A phenylalanine on a loop of the target, a PhnB-like domain-containing protein from an Erysipelotrichaceae bacterium, lay against three side chains of the starting nanobody. All structures and outcomes here came from a predictive model, and actual binding may differ.

Target sequence: MIVPFMNFHGQCEEAVLYYQKIFNFTDPFFLKFAMVPNVPFAIPEDYGNKIMFTEFTIADQKVFACDVYPGMPSNVGQSVSLNVIHSSLDDIQSWFDALSKDGIVGMPIQATTWAPQYGSCTDKYGIVWQFSWNK

Starting nanobody: QVQLQESGGGLVQAGGSLRLSCAVSGITSSDYQAYWYRQAPGKQRELVAIITMLDLTGYADSAKGRFTISRDNTKNTVYLQMDNLKPEDTAVYYCNADEGLDDYWGQGTQVTVSS

Structure prediction before any mutation:
């Protein structure tokens, strides 16, 4: 099994709550650094409330997220994106509109040679999304 | 069908130890986060410990250093080892399994710590 793991730099809780409003998944539990005993590295003084681990579900797919340590590489790039394949065009359109509202539209939802309806966007956190209707 | 069954509660003197077990069936051990909660009479239910899908563990301040959550993936069983028990640890202890779309609760096991 492969699970997408979203890496943030202190915005993980904010970002996951933003995705919850869009995708309507159950309340995630935020495992904070302060809750974890005996971590093998020093926790910065103000990092105790940052997120060591959380999980949620989008389109029946488990997703993990965290706040990385200060100084860890954060450049996600565009080599990997999240492709949501779904049978409800209404859901796809709603999710796409919400994610792209404060982000950048790559391709508006439209018919293509590889999907009956397809769209792409980058959200306000820099995550690249693709949506493919499979009906 | 997902089912959770707690066991291992009982009466213990202050300073003693108990090990709670939560037997999980109907869901694969790699597919859920597990929690121990407790509720004393007239109190709100409170988090005690969590074990994530990656076996990362976290504790409430009241449990840190005294309690240990663990999981046996071959038995699909979650444990709470409780050491140096205090009268204020007296409560019904519940396990919870959260798979992201649904969560499931056990019936609870009573822990009573006498002074």
């Amino acid at each position: 099994m492969i699970v997408p793991f979203m890496n943030f730099h202190g915005q993980c809780e904010e970002a996951v709550l933003y995705y919850q409003k869009i995708f309507n998944f159950t309340d995630p539990f935020f495992l904070k650094f302060a809750m974890v005993p005996n971590v093998p590295f020093a926790i910065p003084e103000d990092y105790g409330n940052k997120i060591m681990f959380t999980e949620f579900t989008i389109a029946d797919q488990k997703v993990f997220a965290c706040d990385v340590y200060p100084g860890m590489p954060s450049n996600v790039g565009q080599s990997v994106s999240l492709n949501v394949i779904h049978s409800s065009l209404d859901d796809i359109q709603s999710w796409f509109d919400a994610l792209s509202k404060d982000g950048i539209v790559g391709m508006p939802i439209q018919a293509t040679t590889w999907a009956p309806q397809y769209g792409s966007c980058t959200d306000k956190y820099g995550i690249v999304w693709q949506f493919s209707w499979n009906k | 069908q997902v089912q959770l069954q707690e066991s291992g509660g009982g009466l213990v003197q202050a300073g003693g130890s108990l090990r709670l077990s939560c037997a999980v069936s109907g869901i694969t051990s790699s597919d859920y986060q597990a929690y121990w909660y407790r509720q004393a009479p007239g109190k709100q239910r409170e988090l005690v410990a969590i074990i994530t899908m990656l076996d990362l563990t976290g504790y409430a301040d009241s449990a840190k250093g005294r309690f240990t959550i663990s999981r046996d993936n071959t038995k699909n069983t979650v444990y709470l080892q409780m050491d140096n028990l205090k009268p204020e640890d007296t409560a019904v202890y519940y396990c919870n399994a959260d798979e992201g779309l649904d969560d499931y609760w056990g019936q609870g096991t009573q822990v009573t710590v006498s002074s």

Numbering is sequential along each chain, and residues belong to the nanobody unless assigned to the target. That phenylalanine, target F29, met Y35, L47 and I50. CDR2 also covered target F53 and F64, while CDR3 lay by target T26 and K62.

## Trial 1: T57D

T57, in CDR2, only grazed target M35, V36 and P37. With T57D, predicted binding was unchanged. Aspartate stayed equally peripheral, probably too exposed for its charge to matter.

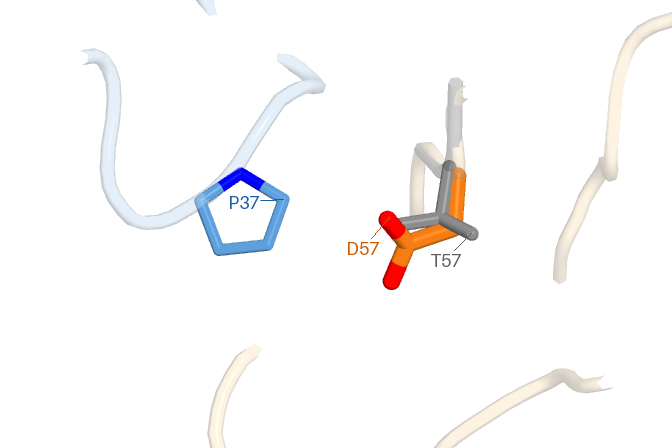
T57D beside target P37, with the old side chain gray, the new one orange and target residues blue, as in all close-ups. Throughout, dashed lines are the polar contacts of just the one model drawn; the text goes by what most predictions agree on, which may be fewer bonds.

## Trial 2: T57I

T57I made the same lightly touching residue hydrophobic. No gain or loss in binding was expected. Isoleucine merely brushed the same three target residues, apparently burying little surface.

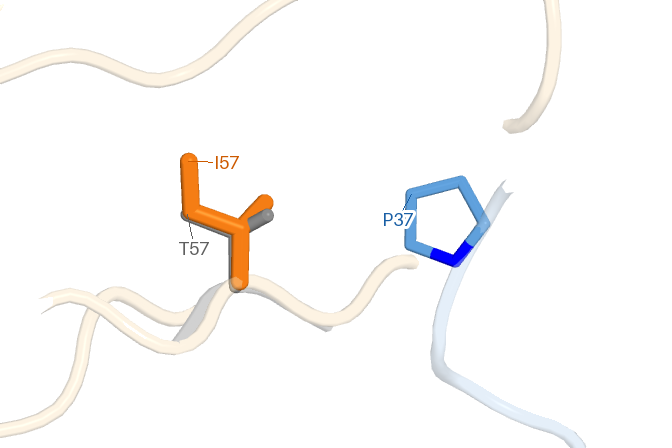
T57I beside target P37.

## Trial 3: I50L, G100L, L101A

I50L changed a CDR2 contact with target F29. In CDR3, G100L replaced a glycine whose backbone hydrogen-bonded to target T26, and L101A shortened a leucine resting on target T57. Predicted binding stayed level. L50 kept the ring contact and L100 reached target K62, but A101 only skimmed target T26, and Q33 lost its hydrogen bond to target E55. Gains and losses may have cancelled.

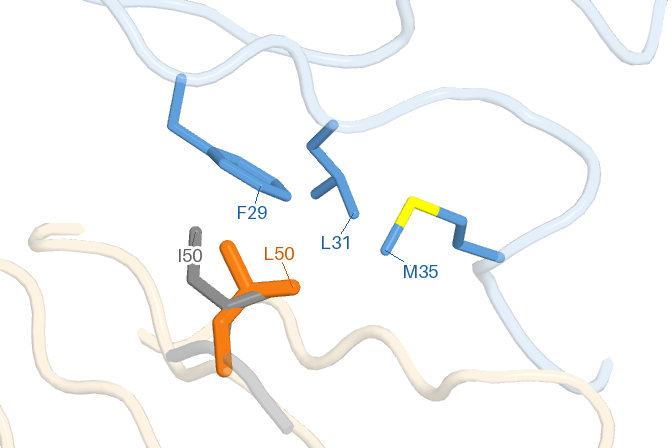
I50L with target F29, L31 and M35.

## Trial 4: G58T

G58T added a side chain where CDR2 passed lightly over target L31, M35 and V36. The variant was an equivalent predicted binder. T58 packed against target F29 and L31, and M53, L56 and D98 gained contacts. These were perhaps offset by losing L47's contact with target F29, Q33's bond to target E55 and Y59's backbone bond to target M35.

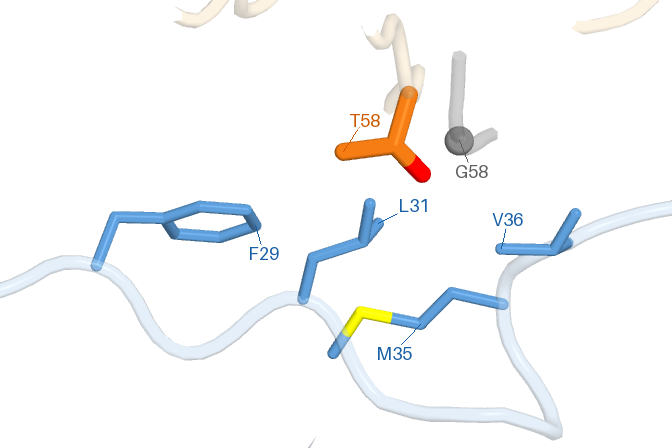
G58T with target F29, L31, M35 and V36.

## Trial 5: L56P, T57N, Y59K

L56P, T57N and Y59K altered CDR2 together. L56 had rested on target F53, T57 was peripheral, and Y59 lay against target P37 while pairing backbones with target M35. Predicted binding was sharply reduced, and the nanobody could not be placed reliably. Proline may have distorted the loop, or lysine may have replaced the ring poorly, but their effects were not separated.

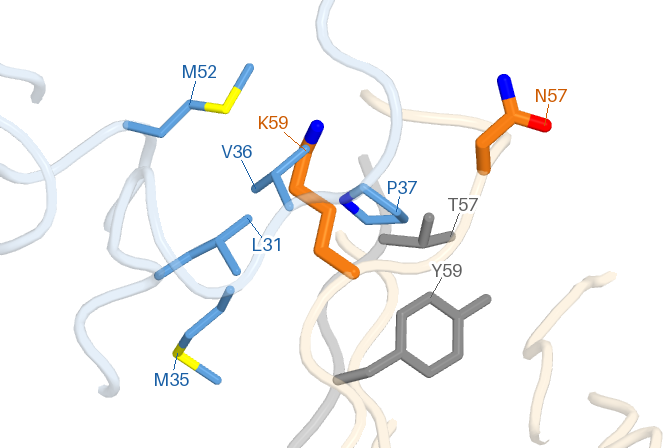
Y59K and T57N overlaid on the earlier design's pose, with target L31, M35, V36, P37 and M52.

## Trial 6: T52N

T52, in CDR2, packed against target F53. T52N alone produced a far poorer predicted binder, with no dependable binding orientation. Asparagine is more polar and lacks threonine's methyl group, so it plausibly suited the aromatic ring less well.

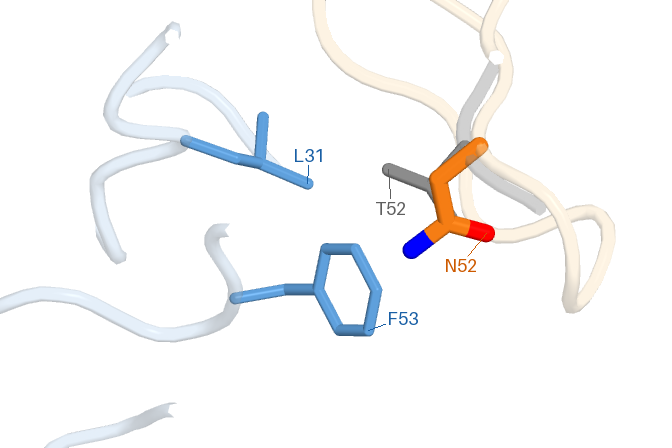
T52N with target L31 and F53.

## Trial 7: Y59I

Y59I replaced the tyrosine that lay on target P37 and backbone-bonded to target M35. It was expected to hurt binding, and the complex became uncertain. Aromatic rings stack well on proline, and a branched aliphatic side chain probably could not supply that flat face.

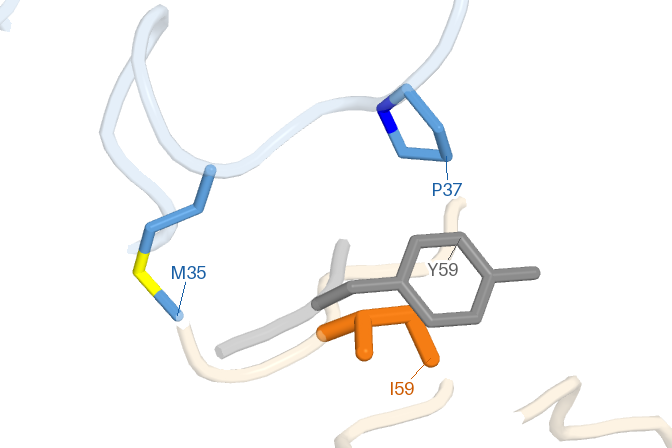
Y59I with target M35 and P37.

## Trial 8: D98R

D98R reversed the charge of a CDR3 residue that had no persistent target contact. Predicted binding was improved, and this became the running best. R98 only brushed target D27 and F29, so direct contacts explained little. Removing a negative charge near target D27 may have helped.

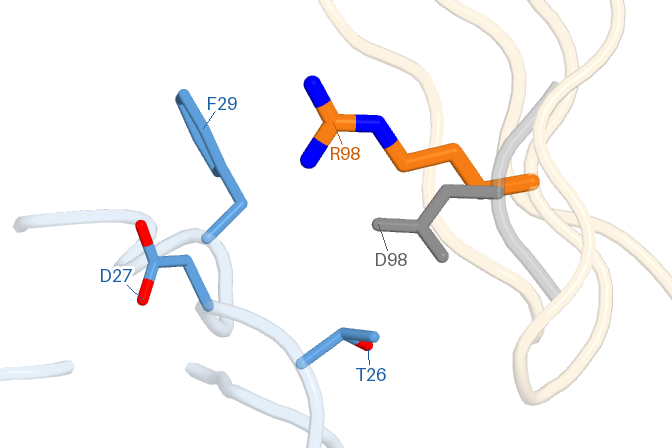
D98R with target T26, D27 and F29.

## Trial 9: L101D

In the running best, L101 packed against target T26. L101D gave a better predicted binder and was carried forward with R98. Aspartate kept the packing and hydrogen-bonded to both the side chain and backbone of target T26. Leucine's side chain cannot form such bonds, which likely explained the gain.

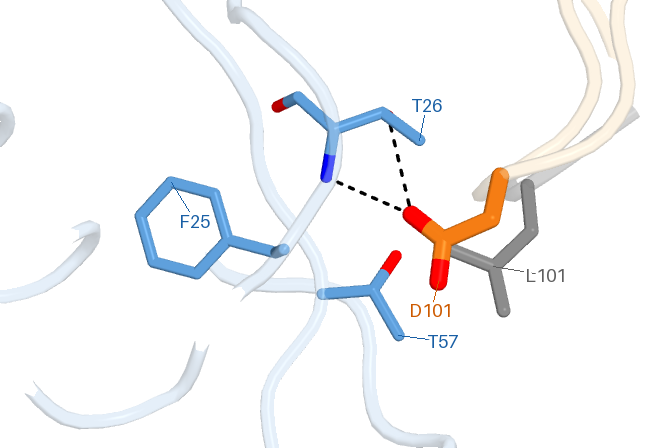
L101D with target F25, T26 and T57.

## Trial 10: T57P

T57P constrained the CDR2 backbone at a residue grazing target L31, M35, V36 and P37. Binding was expected to remain similar. P57 stayed marginal, consistent with a permissive position, although L56 lost its contact with target F53.

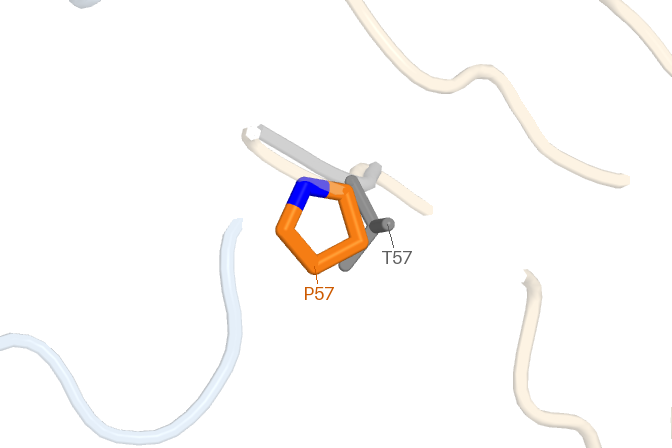
T57P, with no target residue near enough to draw.

## Trial 11: Q33D

Q33, in CDR1, now rested against target E55. Q33D left predicted binding about where it was. It brought two negative charges together, and M53 lost contact with target E55. The contacts did not explain why this was tolerated.

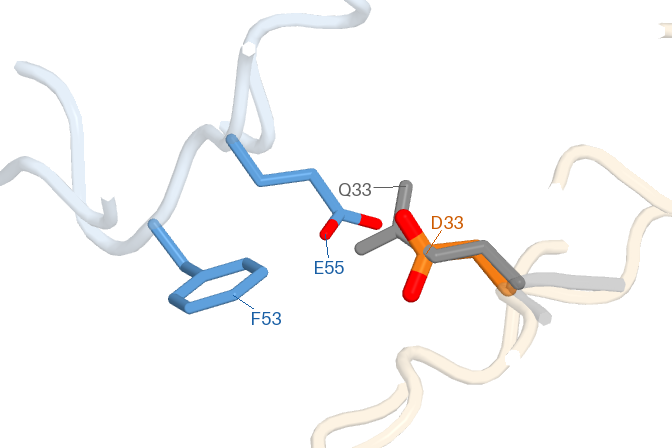
Q33D with target F53 and E55.

## Trial 12: Q33S, M53I, E99H

Q33S shortened the residue against target E55, M53I replaced a CDR2 methionine touching target E55, K62 and F64, and E99H changed a CDR3 residue by then lacking stable contacts. Together they were expected to help, and all three entered the running best. S33 hydrogen-bonded to target E55, while I53 packed against target F53, K62 and F64. H99 made no lasting contact, and D31 lost a backbone bond to target K62. The serine bond and added packing were plausible contributors, but neither was isolated.

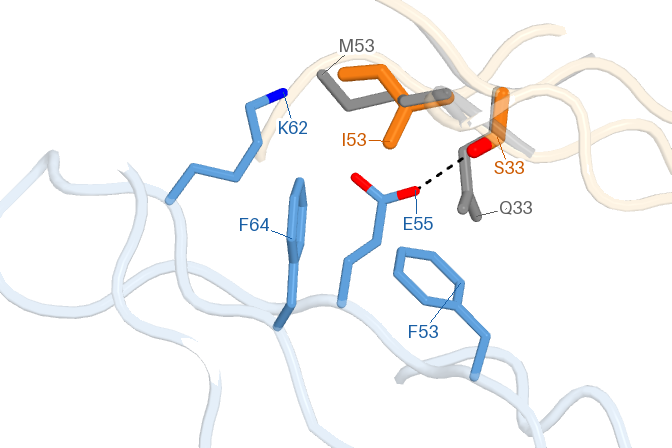
M53I and Q33S with target F53, E55, K62 and F64.

## Trial 13: L56I, R98K, D101T

L56I altered a contact with target F53. R98K and D101T replaced residues hydrogen-bonded to the backbone of target D27 and to target T26, respectively. Predicted binding was essentially unchanged. Those bonds disappeared, while I56 touched target L31 as well as F53. The extra packing may have compensated, or the bonds may have been dispensable in this design.

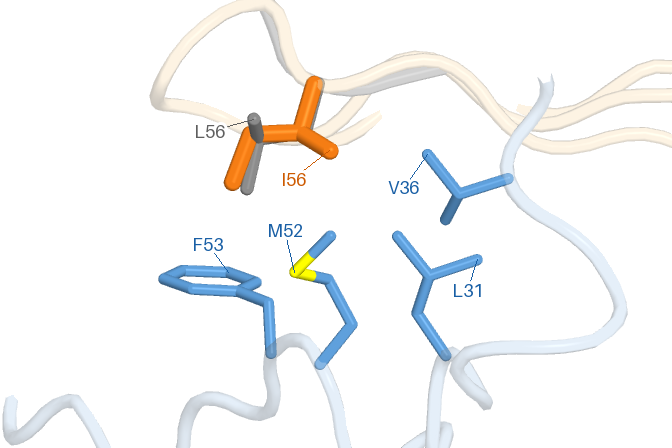
L56I with target L31, V36, M52 and F53.

## Trial 14: G100L

G100L was tried alone, at a glycine now just skirting target T26 and T57. It was expected neither to help nor to hurt. L100 packed against target K62 and backbone-bonded to target T57, and D31 and D101 gained contacts. Why these additions brought no benefit was unclear.

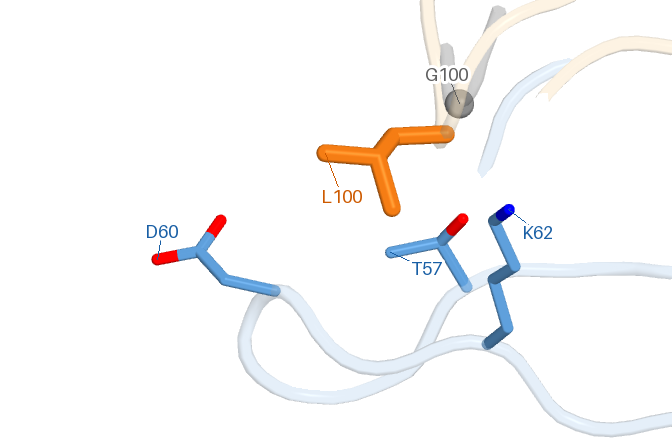
G100L with target T57, D60 and K62.

## Trial 15: I50M, L54Y, T57Y

I50M changed a contact with target F29, L54Y enlarged the CDR2 residue on target F53 and F64, and T57Y enlarged one grazing target V36 and P37. The result was a much poorer predicted binder. M50 added target L31, Y54 still met both rings and Y57 stayed peripheral. However, I53 left target F53 and K62, and L56 left target F53. Crowding by Y54 was a possible cause, though it was not tested alone.

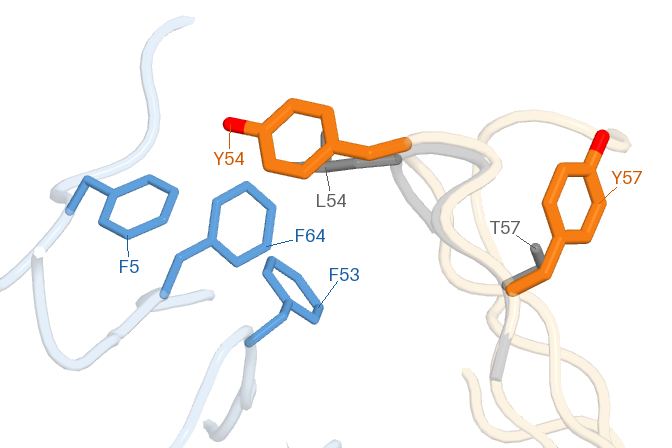
L54Y and T57Y with target F5, F53 and F64.

## Trial 16: G58Y

G58Y put a large ring on the glycine lightly touching target L31 and M35. Predicted binding fell steeply. Y58 packed against target F29 and M35, and L56 and D101 gained contacts, but L47 left target F29 and Y59 lost both target M35 and P37. The tolerated G58T had caused the same L47 and Y59 losses except for the packing on target P37, suggesting that tyrosine's bulk displaced Y59 further.

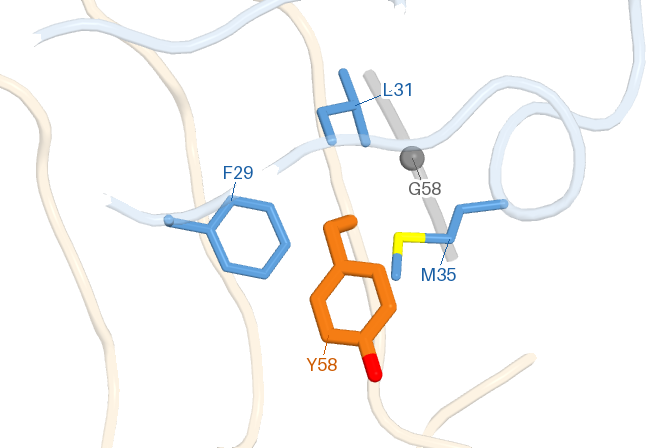
G58Y with target F29, L31 and M35.

## Trial 17: T28S

T28S removed a methyl group from a CDR1 residue with no regular target contact. Predicted binding was unaffected. Serine also stayed clear of the target, probably leaving the interface undisturbed.

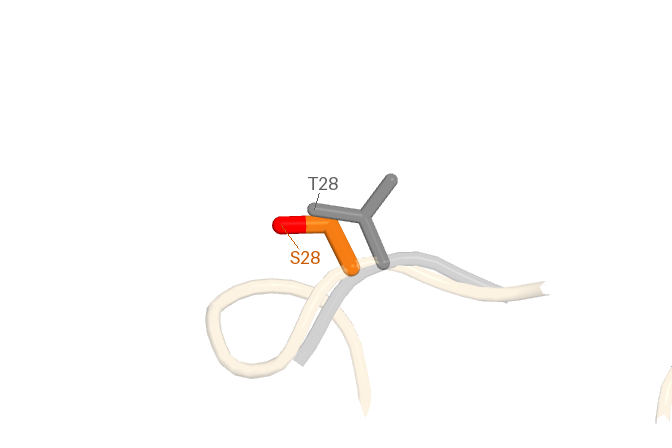
T28S, with no target residue within drawing range.

## Trial 18: A34G

A34G removed the side chain of another CDR1 residue without sustained target contact. The variant was a comparable predicted binder. Glycine made no stable contact either, and any added flexibility apparently mattered little.

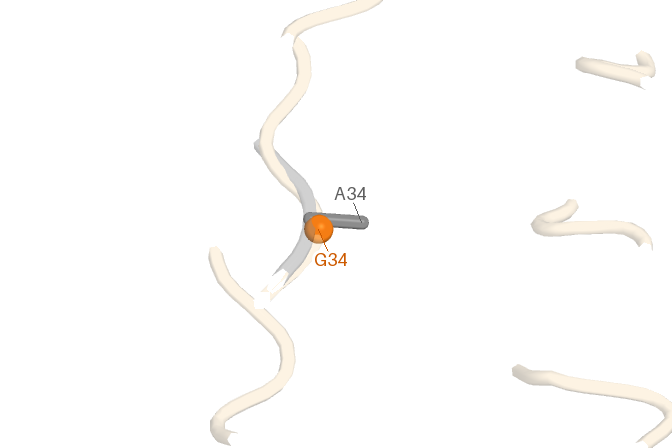
A34G, with no target residue close enough to show.

## The best design and the target's preferences

The overall best was the trial 12 design, carrying Q33S, M53I, D98R, E99H and L101D. It was a far better predicted binder than the start, with a moderately confident interface.

Final sequence: QVQLQESGGGLVQAGGSLRLSCAVSGITSSDYSAYWYRQAPGKQRELVAIITILDLTGYADSAKGRFTISRDNTKNTVYLQMDNLKPEDTAVYYCNARHGDDDYWGQGTQVTVSS

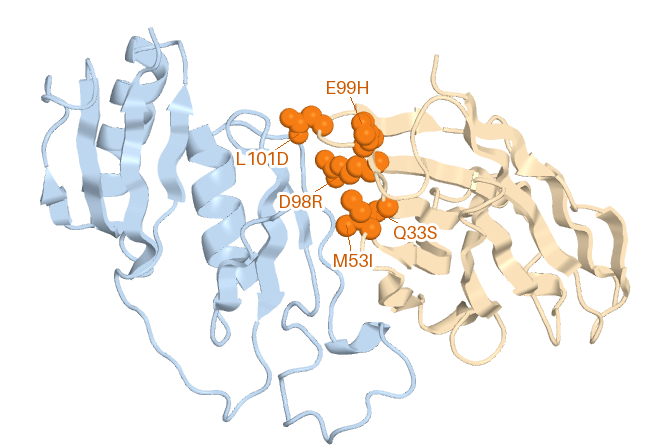
The final complex, with the target pale blue, the nanobody pale orange and side chains differing from the start as orange spheres.

The predictions favored compact, largely nonpolar side chains around the target's phenylalanines: I50, with Y35 and L47, on target F29, and T52, I53, L54 and L56 around target F53 and F64. They also favored tyrosine at 59, lying on target P37 beside the backbone bond to target M35. Polar partners suited the edges, with S33 at target E55, R98 near target D27 and D101 at target T26, although none proved indispensable. Position 57 accepted varied chemistry, and small substitutions at 28 and 34 were neutral. The predictions argued against asparagine at 52, loss of the ring at 59, a bulky residue at 58, and the two triple CDR2 substitutions, in which proline at 56 and tyrosine at 54 remained unconfirmed suspects.